A binder for this site faces a mixed chemical problem: the target's strands and loops expose greasy side chains beside acidic and polar ones, so covering the former risks burying the latter without a partner. The target is a carboxypeptidase-like regulatory domain-containing protein from Terrisporobacter, possibly a single domain of it, and the binder is a nanobody.

Target sequence: MSNNPTLITGTITDENNKYVSKAVIQLVQIDKNLNIITDLGFTLSDINGKYQFVIDAYSDMFYEFTIFPPLQA

Starting nanobody: QVQLVETGGGLVQPGGSLKLSCAASGSIAYILKSGWYRQAPGKQRELVATMFGGGRTNSEDSVKGRFTISRDNAKNTVYLQMNSLKPEDTAVYYCNALILSDGIGDYWGQGTQVTVSS

Backbone model:
């Protein structure tokens, strides 16, 4: 039975505590029992370094983020 | 623009090995996700293996333990090592990648033929 949608939020900052915009954040769901990984998608951090995902989260699953730094001009 | 080019296909005997390469060219920042698909004659294209941005991988049950997806980020190249090949692995193999360049795009290669026959 799925839960209510879960909002996951976060903020990306650099080593100087400045917001990092346009970073790419990937979220995957990991079923350790079946060894299956499900792509839950990508999002971008905004001007305030903020990102969010809205997902159906399950207590028996693991969730892993990967962050790709933005391209520098 | 981004292009994907597969190489490494060919004719091989049952039990043999091949290593497929998928080289991405163009202005590429990151390969965010990549995978290999295959299509046998008269069948629908099916996923074979996936690599996620963090390096985790999935493989279909029919190839698990025999095929390994890997990448070389310095070369913008994704590989499929195929061991213990069987006649039922005969197909055109396509690479697919989600790539950040000017934006995020979904790209496909032209395919490379793998034939497993004695």
């Amino acid at each position: 039975m799925s839960n209510n949608p879960t909002l996951i939020t976060g903020t990306i900052t650099d080593e100087n505590n400045k917001y990092v915009s346009k970073a790419v954040i990937q979220l995957v769901q990991i079923d350790k029992n079946l060894n299956i990984i499900t792509d839950l998608g990508f999002t971008l951090s905004d001007i305030n370094g903020k990102y969010q995902f809205v997902i159906d989260a399950y207590s028996d699953m693991f969730y892993e983020f990967t962050i790709f730094p933005p391209l520098q001009a | 623009q981004v292009q994907l080019v597969e190489t490494g296909g060919g004719l091989v005997q049952p039990g043999g090995s091949l290593k497929l390469s998928c080289a991405a060219s163009g202005s590429i920042a990151y390969i965010l996700k990549s995978g290999w698909y295959r299509q046998a004659p008269g069948k629908q294209r099916e996923l074979v293996a996936t690599m996620f941005g963090g390096g985790r991988t999935n493989s279909e049950d029919s190839v698990k333990g025999r095929f390994t997806i890997s990448r070389d980020n310095a070369k913008n190249t994704v590989y499929l090592q195929m061991n213990s090949l069987k006649p039922e692995d005969t197909a055109v193999y396509y690479c697919n990648a989600l790539i950040l360049s000017d934006g995020i795009g979904d790209y496909w290669g032209q395919g490379t033929q793998v034939t497993v026959s004695s």

Residues are numbered sequentially along each chain, without an antibody numbering scheme. Every complex described here is modelled, and every binding outcome is a prediction from those models, not a measurement. All mutations are in the binder, and each mutant is compared with the parent sequence, the best design up to that point.

What happens when Phe52→Tyr and Asn58→Tyr are made together in CDR2? Phe52 rests on the target's Val28, Ile37 and Asp39, while Asn58 lies against Ile37 and hydrogen-bonds to its backbone. Predicted affinity is far lower. The mutant has no reliable modelled placement, so its contacts cannot be read and neither tyrosine can be singled out.

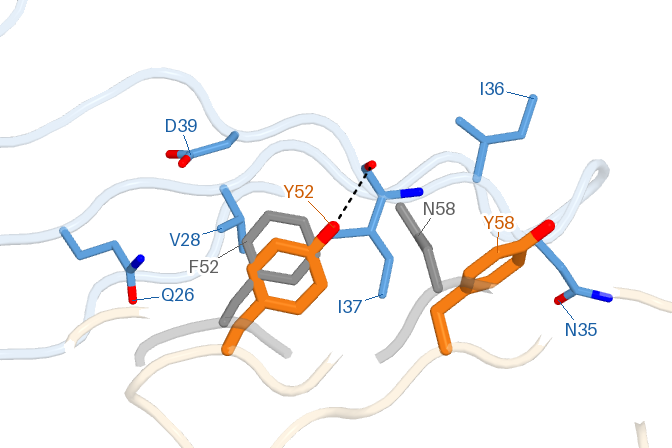
Phe52→Tyr and Asn58→Tyr near the target's Val28, Ile37 and Asp39, with old side chains gray, new ones orange and target residues blue. Only one of the repeated predictions is pictured each time, with dashes for its possible hydrogen bonds; only those that persist from model to model count as bonds in the text.

What does Asn58→Tyr do alone, replacing the amide that bonds to the backbone of the target's Ile37? It is predicted to be deleterious. The tyrosine lies on the target's Ile36 instead, and the hydrogen bond is gone. A short polar side chain probably suits this exposed strand backbone better than a ring.

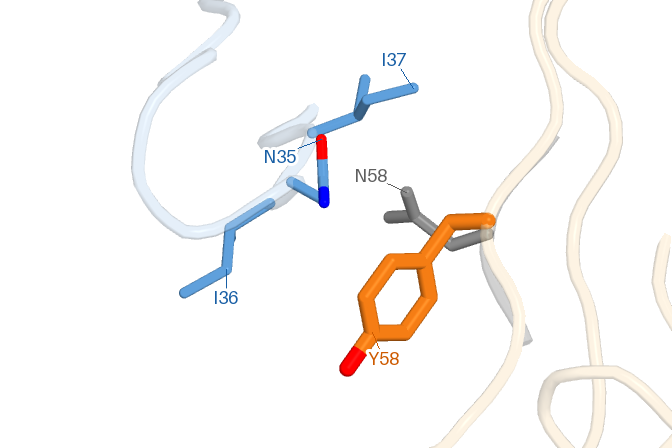
Asn58→Tyr beside the target's Asn35, Ile36 and Ile37.

Does Asp106→Thr matter, at a CDR3 position with no lasting target contact? The mutant is predicted to bind better and becomes the parent sequence. Threonine makes no lasting contact either, so the contacts do not explain the gain, though removing a negative charge might help against an acidic target.

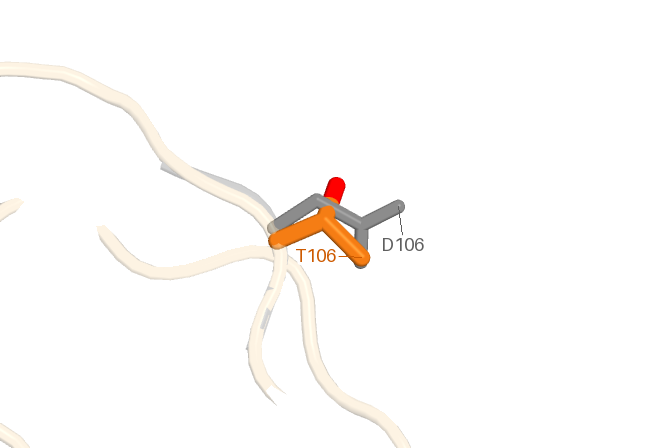
Asp106→Thr, with no target residue close enough to be drawn.

How do Ala29→Ser in CDR1 and Gly54→Ser in CDR2 fare together? Ala29 sits against the target's Leu71, and Gly54 only grazes Gln26 and Thr66. The predicted effect is positive, and both are carried forward. Ser29 keeps the Leu71 contact, while Ser54 hydrogen-bonds to the target's Glu64. A hydroxyl is a natural partner for a carboxylate, but this pair does not show which serine matters.

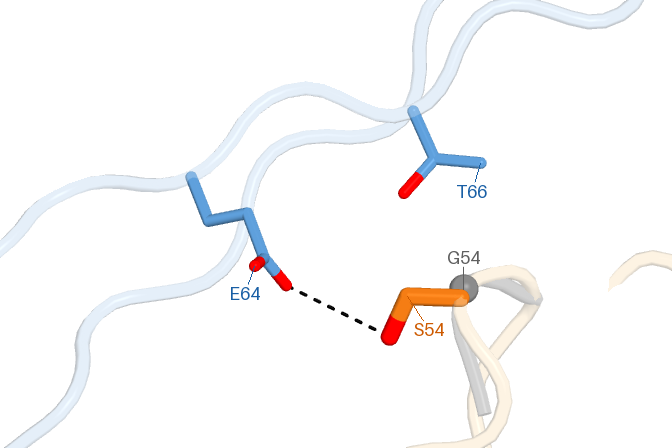
Gly54→Ser near the target's Glu64 and Thr66.

What about Ile104→Phe, where CDR3 leans on the target's Phe42? It is expected to hurt badly. The ring reaches the target's Val24 and Leu44 as well as Phe42, yet the binder's Ser54 loses its bond to Glu64. The extra bulk may shift how the whole nanobody sits, so touching more hydrophobic surface need not mean a better fit.

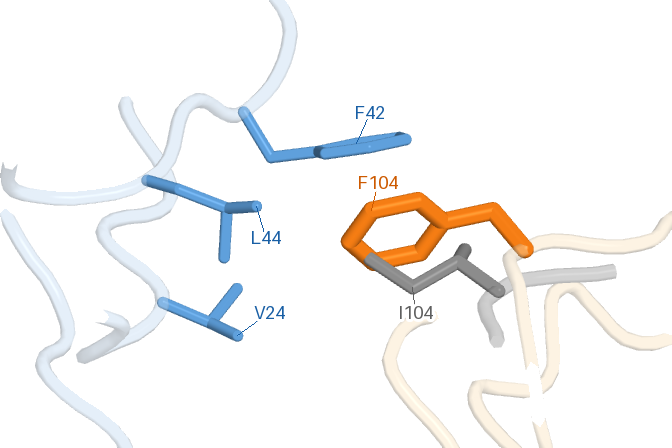
Ile104→Phe among the target's Val24, Phe42 and Leu44.

How does CDR2 respond to Phe52→Leu with Ser54→Asn? Phe52 covers the target's Val28, Ile37 and Asp39, and Ser54 bonds to Glu64. This mutant is predicted to bind much worse, and the model cannot place it with confidence. Both mutants that replace Phe52 share this result, hinting that its plain ring matters, but each carries a second mutation.

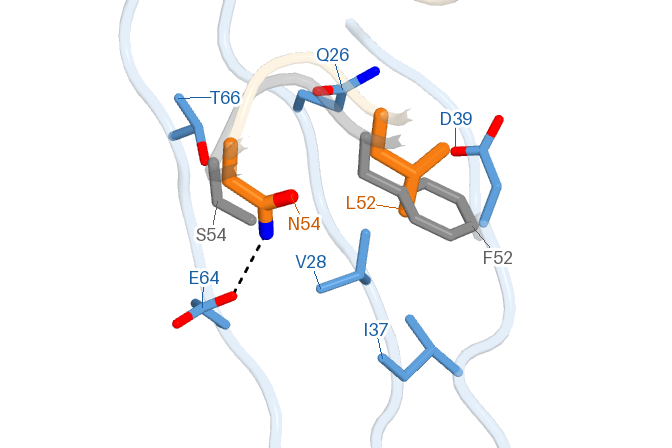
Phe52→Leu and Ser54→Asn near the target's Val28, Ile37, Asp39 and Glu64.

What comes of Ser101→Tyr, at a CDR3 residue that makes no consistent contact with the target? Predicted affinity is lower. The tyrosine merely brushes the target's Leu71, and the binder's Ile104 gains contact with Val24. These changes do not account for the loss.

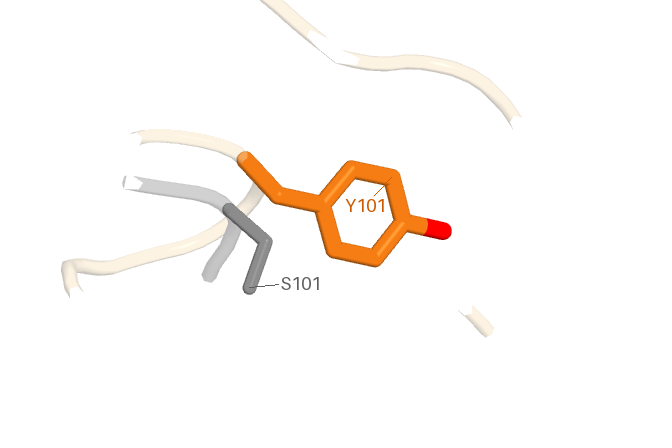
Ser101→Tyr, with no target residue near enough to be shown.

And Leu100→Ala, next door in CDR3? Leu100 starts out against the target's Leu71, but in the current parent sequence it only skims Val24. The mutation is predicted to be beneficial and is kept. Ala100 itself just grazes Leu71, but the binder's Leu32 now meets the target's Phe42, and Ile104 settles against Val24 and Leu71. Trimming a poorly engaged side chain plausibly lets its neighbours close onto the hydrophobic patch.

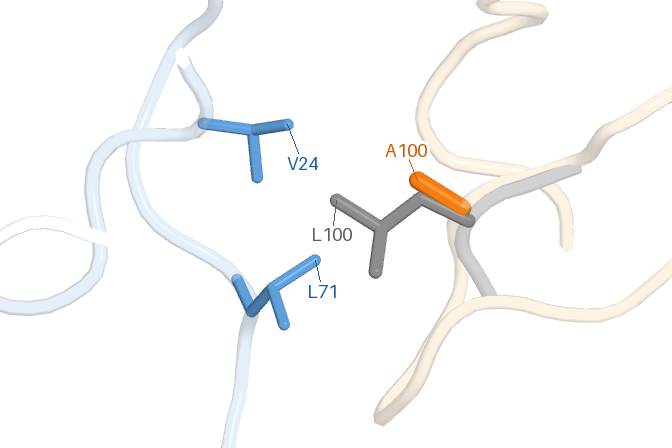
Leu100→Ala near the target's Val24 and Leu71.

What is the effect of Leu32→Tyr in CDR1 combined with Asn58→Tyr? Leu32 nestles among the target's Val24, Phe42 and Phe68, with its backbone bonded to Gln26, and Asn58 holds the Ile37 backbone. The predicted effect is strongly negative. Tyr32 loses Phe42, while Tyr58 spreads over Asn35, Ile36 and Ile37 without the hydrogen bond. The binder's Tyr30 also loses its bond to the target's Pro69 backbone, and Ile104 leaves Val24. Since Asn58→Tyr was already unfavourable alone, Tyr32's share is uncertain.

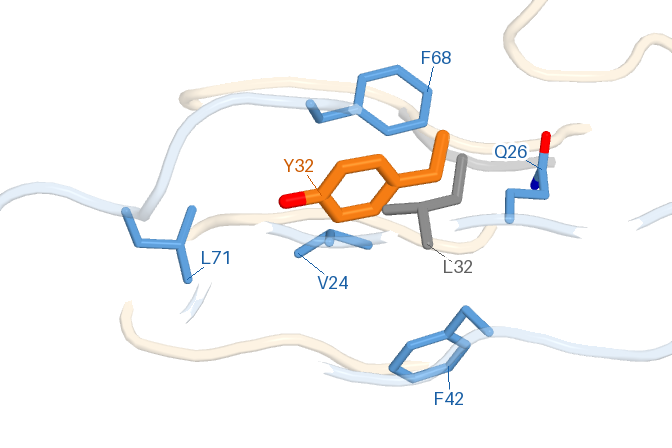
Leu32→Tyr among the target's Val24, Gln26, Phe42, Phe68 and Leu71.

Does Gly105→Ala make a difference, in a part of CDR3 without sustained target contact? It is predicted to be neutral, so the parent sequence stands. Alanine also stays clear of the target, and the loop apparently has room for a methyl group.

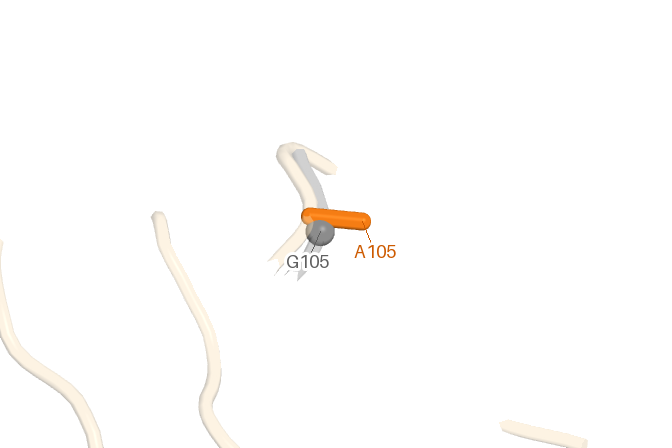
Gly105→Ala, with no target residue within drawing range.

How does Leu32→Phe fare in the patch formed by the target's Val24, Phe42 and Phe68? Predicted affinity is about the same, and leucine stays. Phenylalanine retains those contacts and the backbone bond to Gln26, although the binder's Ile104 slips off Val24. The patch seems to accept either an aliphatic or an aromatic hydrocarbon.

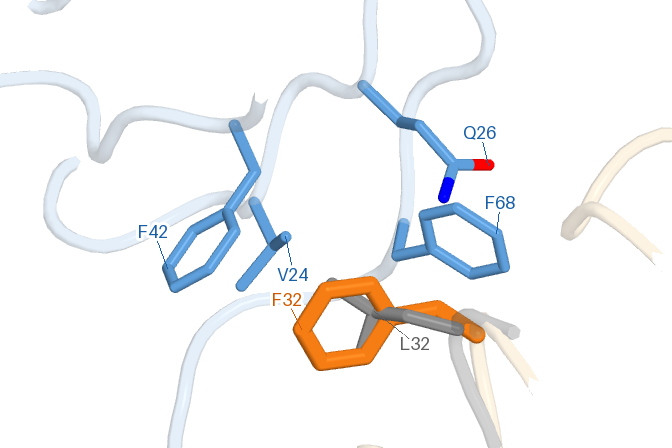
Leu32→Phe against the target's Val24, Gln26, Phe42 and Phe68.

What follows from Gly103→Asp, where CDR3 lightly brushes the target's Leu71? The mutation is expected neither to help nor to hurt, and it is not kept. Aspartate touches Leu71 just as lightly, so its charge probably remains in water.

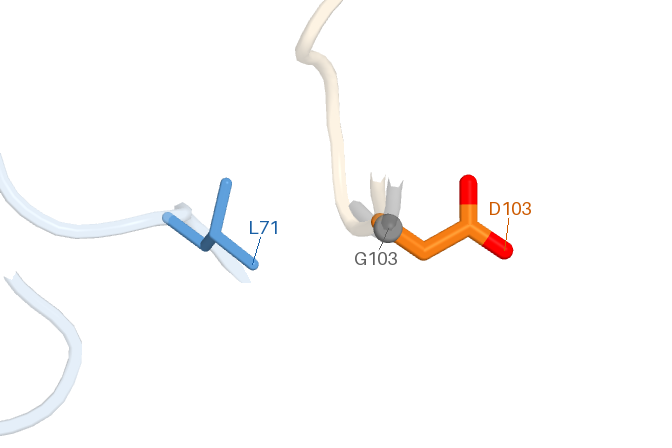
Gly103→Asp near the target's Leu71.

What does Gly53→Leu do to CDR2, where the glycine backbone hydrogen-bonds to the target's Gln26? Predicted affinity falls sharply, and no dependable binding arrangement emerges. Glycine may permit a close approach, or a backbone turn, that leucine cannot match.

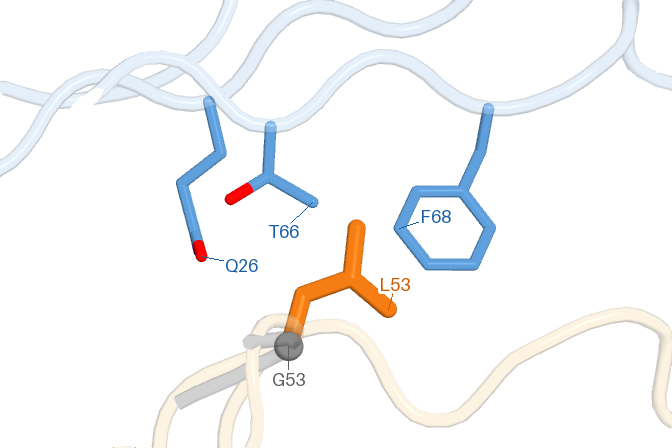
Gly53→Leu near the target's Gln26, Thr66 and Phe68.

What about Arg56→Pro? This CDR2 arginine lies along the target's Ile30 and Ile37 and forms a salt bridge with Glu64. The mutant is predicted to bind far worse. Proline retains only Ile37, and new contacts from the binder's Phe52 to Gln26 and Ser54 to Thr66 evidently do not compensate. Arginine likely fits because its long stem covers hydrophobic surface while its tip pairs with the acid, though proline may also distort the loop.

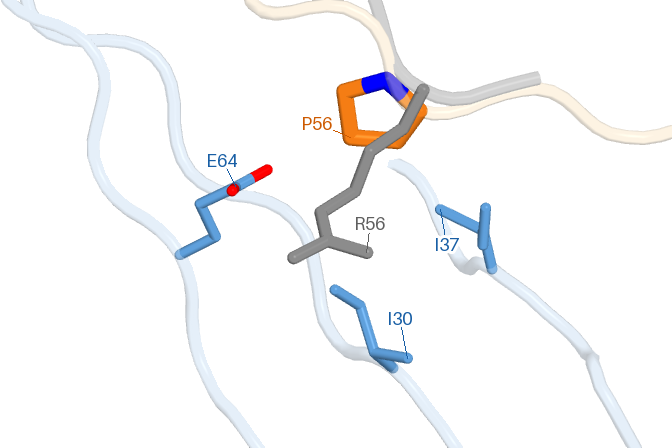
Arg56→Pro beside the target's Ile30, Ile37 and Glu64.

What happens with Leu32→Gly, which removes the side chain lying on the target's Val24, Phe42 and Phe68? It is predicted to be highly deleterious. Glycine scarcely reaches Phe68, and the backbone bond to Gln26 disappears too. Together with the neutral phenylalanine result, this suggests that the position needs hydrophobic bulk.

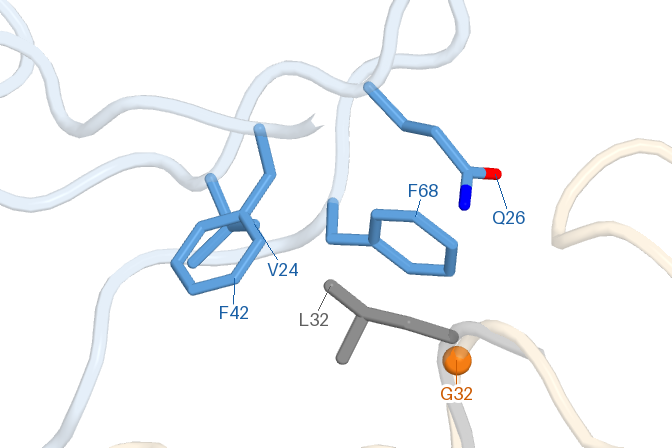
Leu32→Gly facing the target's Val24, Gln26, Phe42 and Phe68.

How do Ser101→Tyr and Asp102→Leu behave as a pair? Both CDR3 residues now make only glancing contact with the target's Leu71 and Gln72. The predicted effect is negligible, and neither is adopted. Both new side chains rest on Gln72, which also gains hydrogen bonds to the Tyr101 backbone and the binder's Ser29. Contacts at this exposed end of the target may be worth little. Tyr101 was unfavourable earlier, but in a different parent sequence, so Leu102 cannot be credited with a rescue.

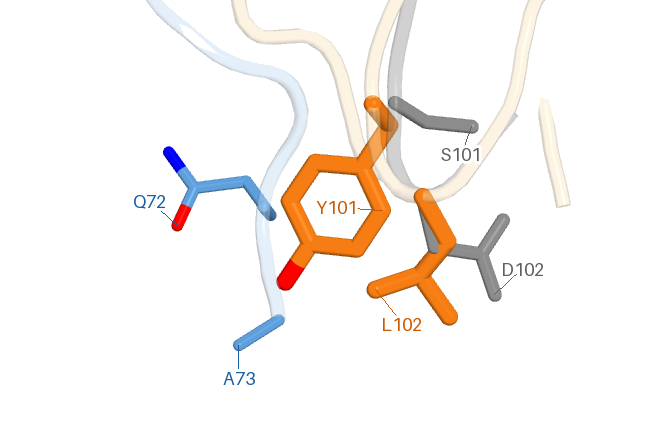
Ser101→Tyr and Asp102→Leu near the target's Gln72 and Ala73.

What does the reversion Ser54→Gly do, at the serine bonded to the target's Glu64? Predicted affinity is essentially unchanged, and serine remains. Glycine loses the bond and only skims Gln26 and Thr66, so that bond appears dispensable here. The earlier gain may have owed more to Ser29, but that mutation is never tested alone.

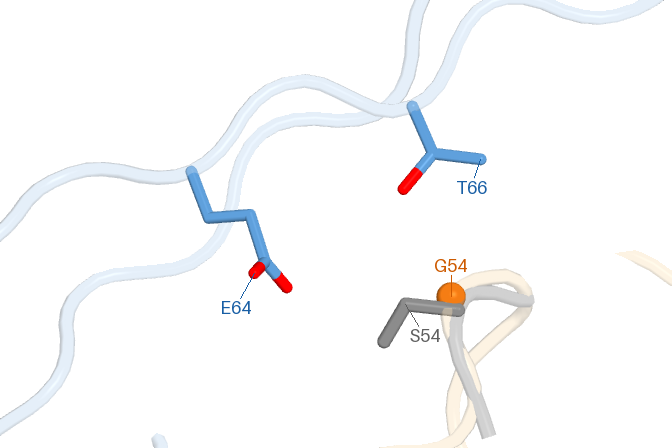
Ser54→Gly near the target's Glu64 and Thr66.

How does Ser29→Ala fare alongside Ala100→Tyr? Ser29 faintly touches the target's Gln72, and Ala100 grazes Leu71. The combination is expected to hurt. Ala29 rests on Leu71, while Tyr100 covers Val24 and Leu71 and hydrogen-bonds to the target's Lys22 backbone. However, the binder's Leu32 loses Phe42 and Ile104 loses Leu71, contacts that arrived with Ala100. Renewed crowding at position 100 is plausible, though losing Ser29 could contribute.

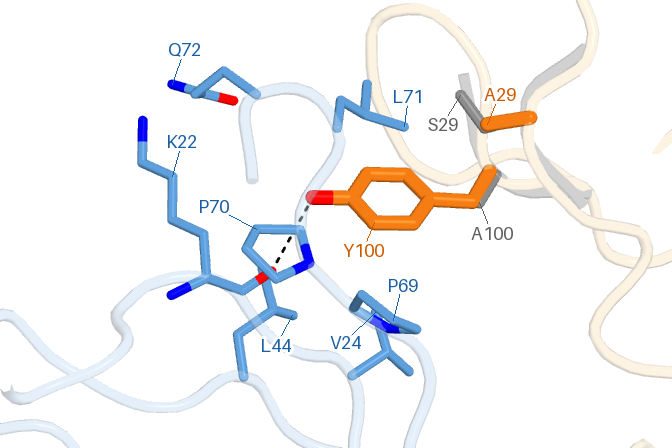
Ser29→Ala and Ala100→Tyr near the target's Lys22, Val24, Leu71 and Gln72.

The best design overall carries Ala29→Ser, Gly54→Ser, Leu100→Ala and Asp106→Thr. It is predicted to bind far better than the starting nanobody, with a confidently modelled interface.

Final nanobody: QVQLVETGGGLVQPGGSLKLSCAASGSISYILKSGWYRQAPGKQRELVATMFGSGRTNSEDSVKGRFTISRDNAKNTVYLQMNSLKPEDTAVYYCNALIASDGIGTYWGQGTQVTVSS

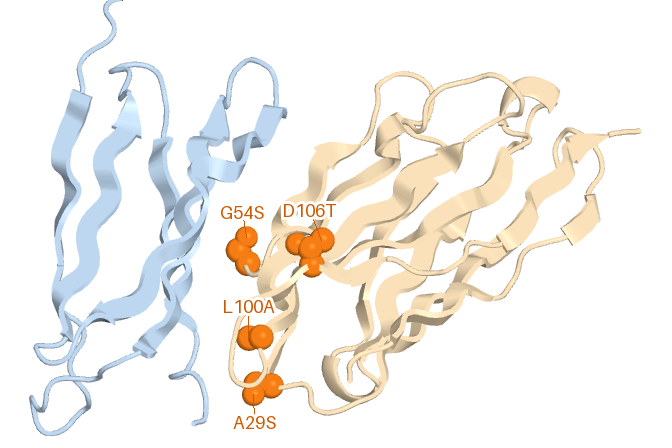
The final complex, with the target pale blue, the binder pale orange and the side chains that differ from the start as orange spheres.

For this target, the predictions favor well-fitted hydrophobic cover over Val24, Phe42, Phe68 and Leu71. That means leucine or phenylalanine at binder position 32, isoleucine rather than phenylalanine at 104, and a small residue at 100. In CDR2 they favor Gly53 against the target's Gln26, Arg56 reaching across Ile30 and Ile37 to Glu64, Asn58 bonded to the Ile37 backbone, and probably Phe52 over Val28 and Ile37.

The binder's Tyr30 on Phe68 and Pro69, Leu98 on Phe42 and Lys33 paired with Asp39 also carry the modelled interface, but they are never varied. Away from it, threonine is preferred to aspartate at 106, while positions 103 and 105 tolerate the changes tried. The predictions argue against emptying position 32, adding bulk at 53, putting proline at 56 or tyrosine at 58, and enlarging CDR3 side chains merely to touch more of the target.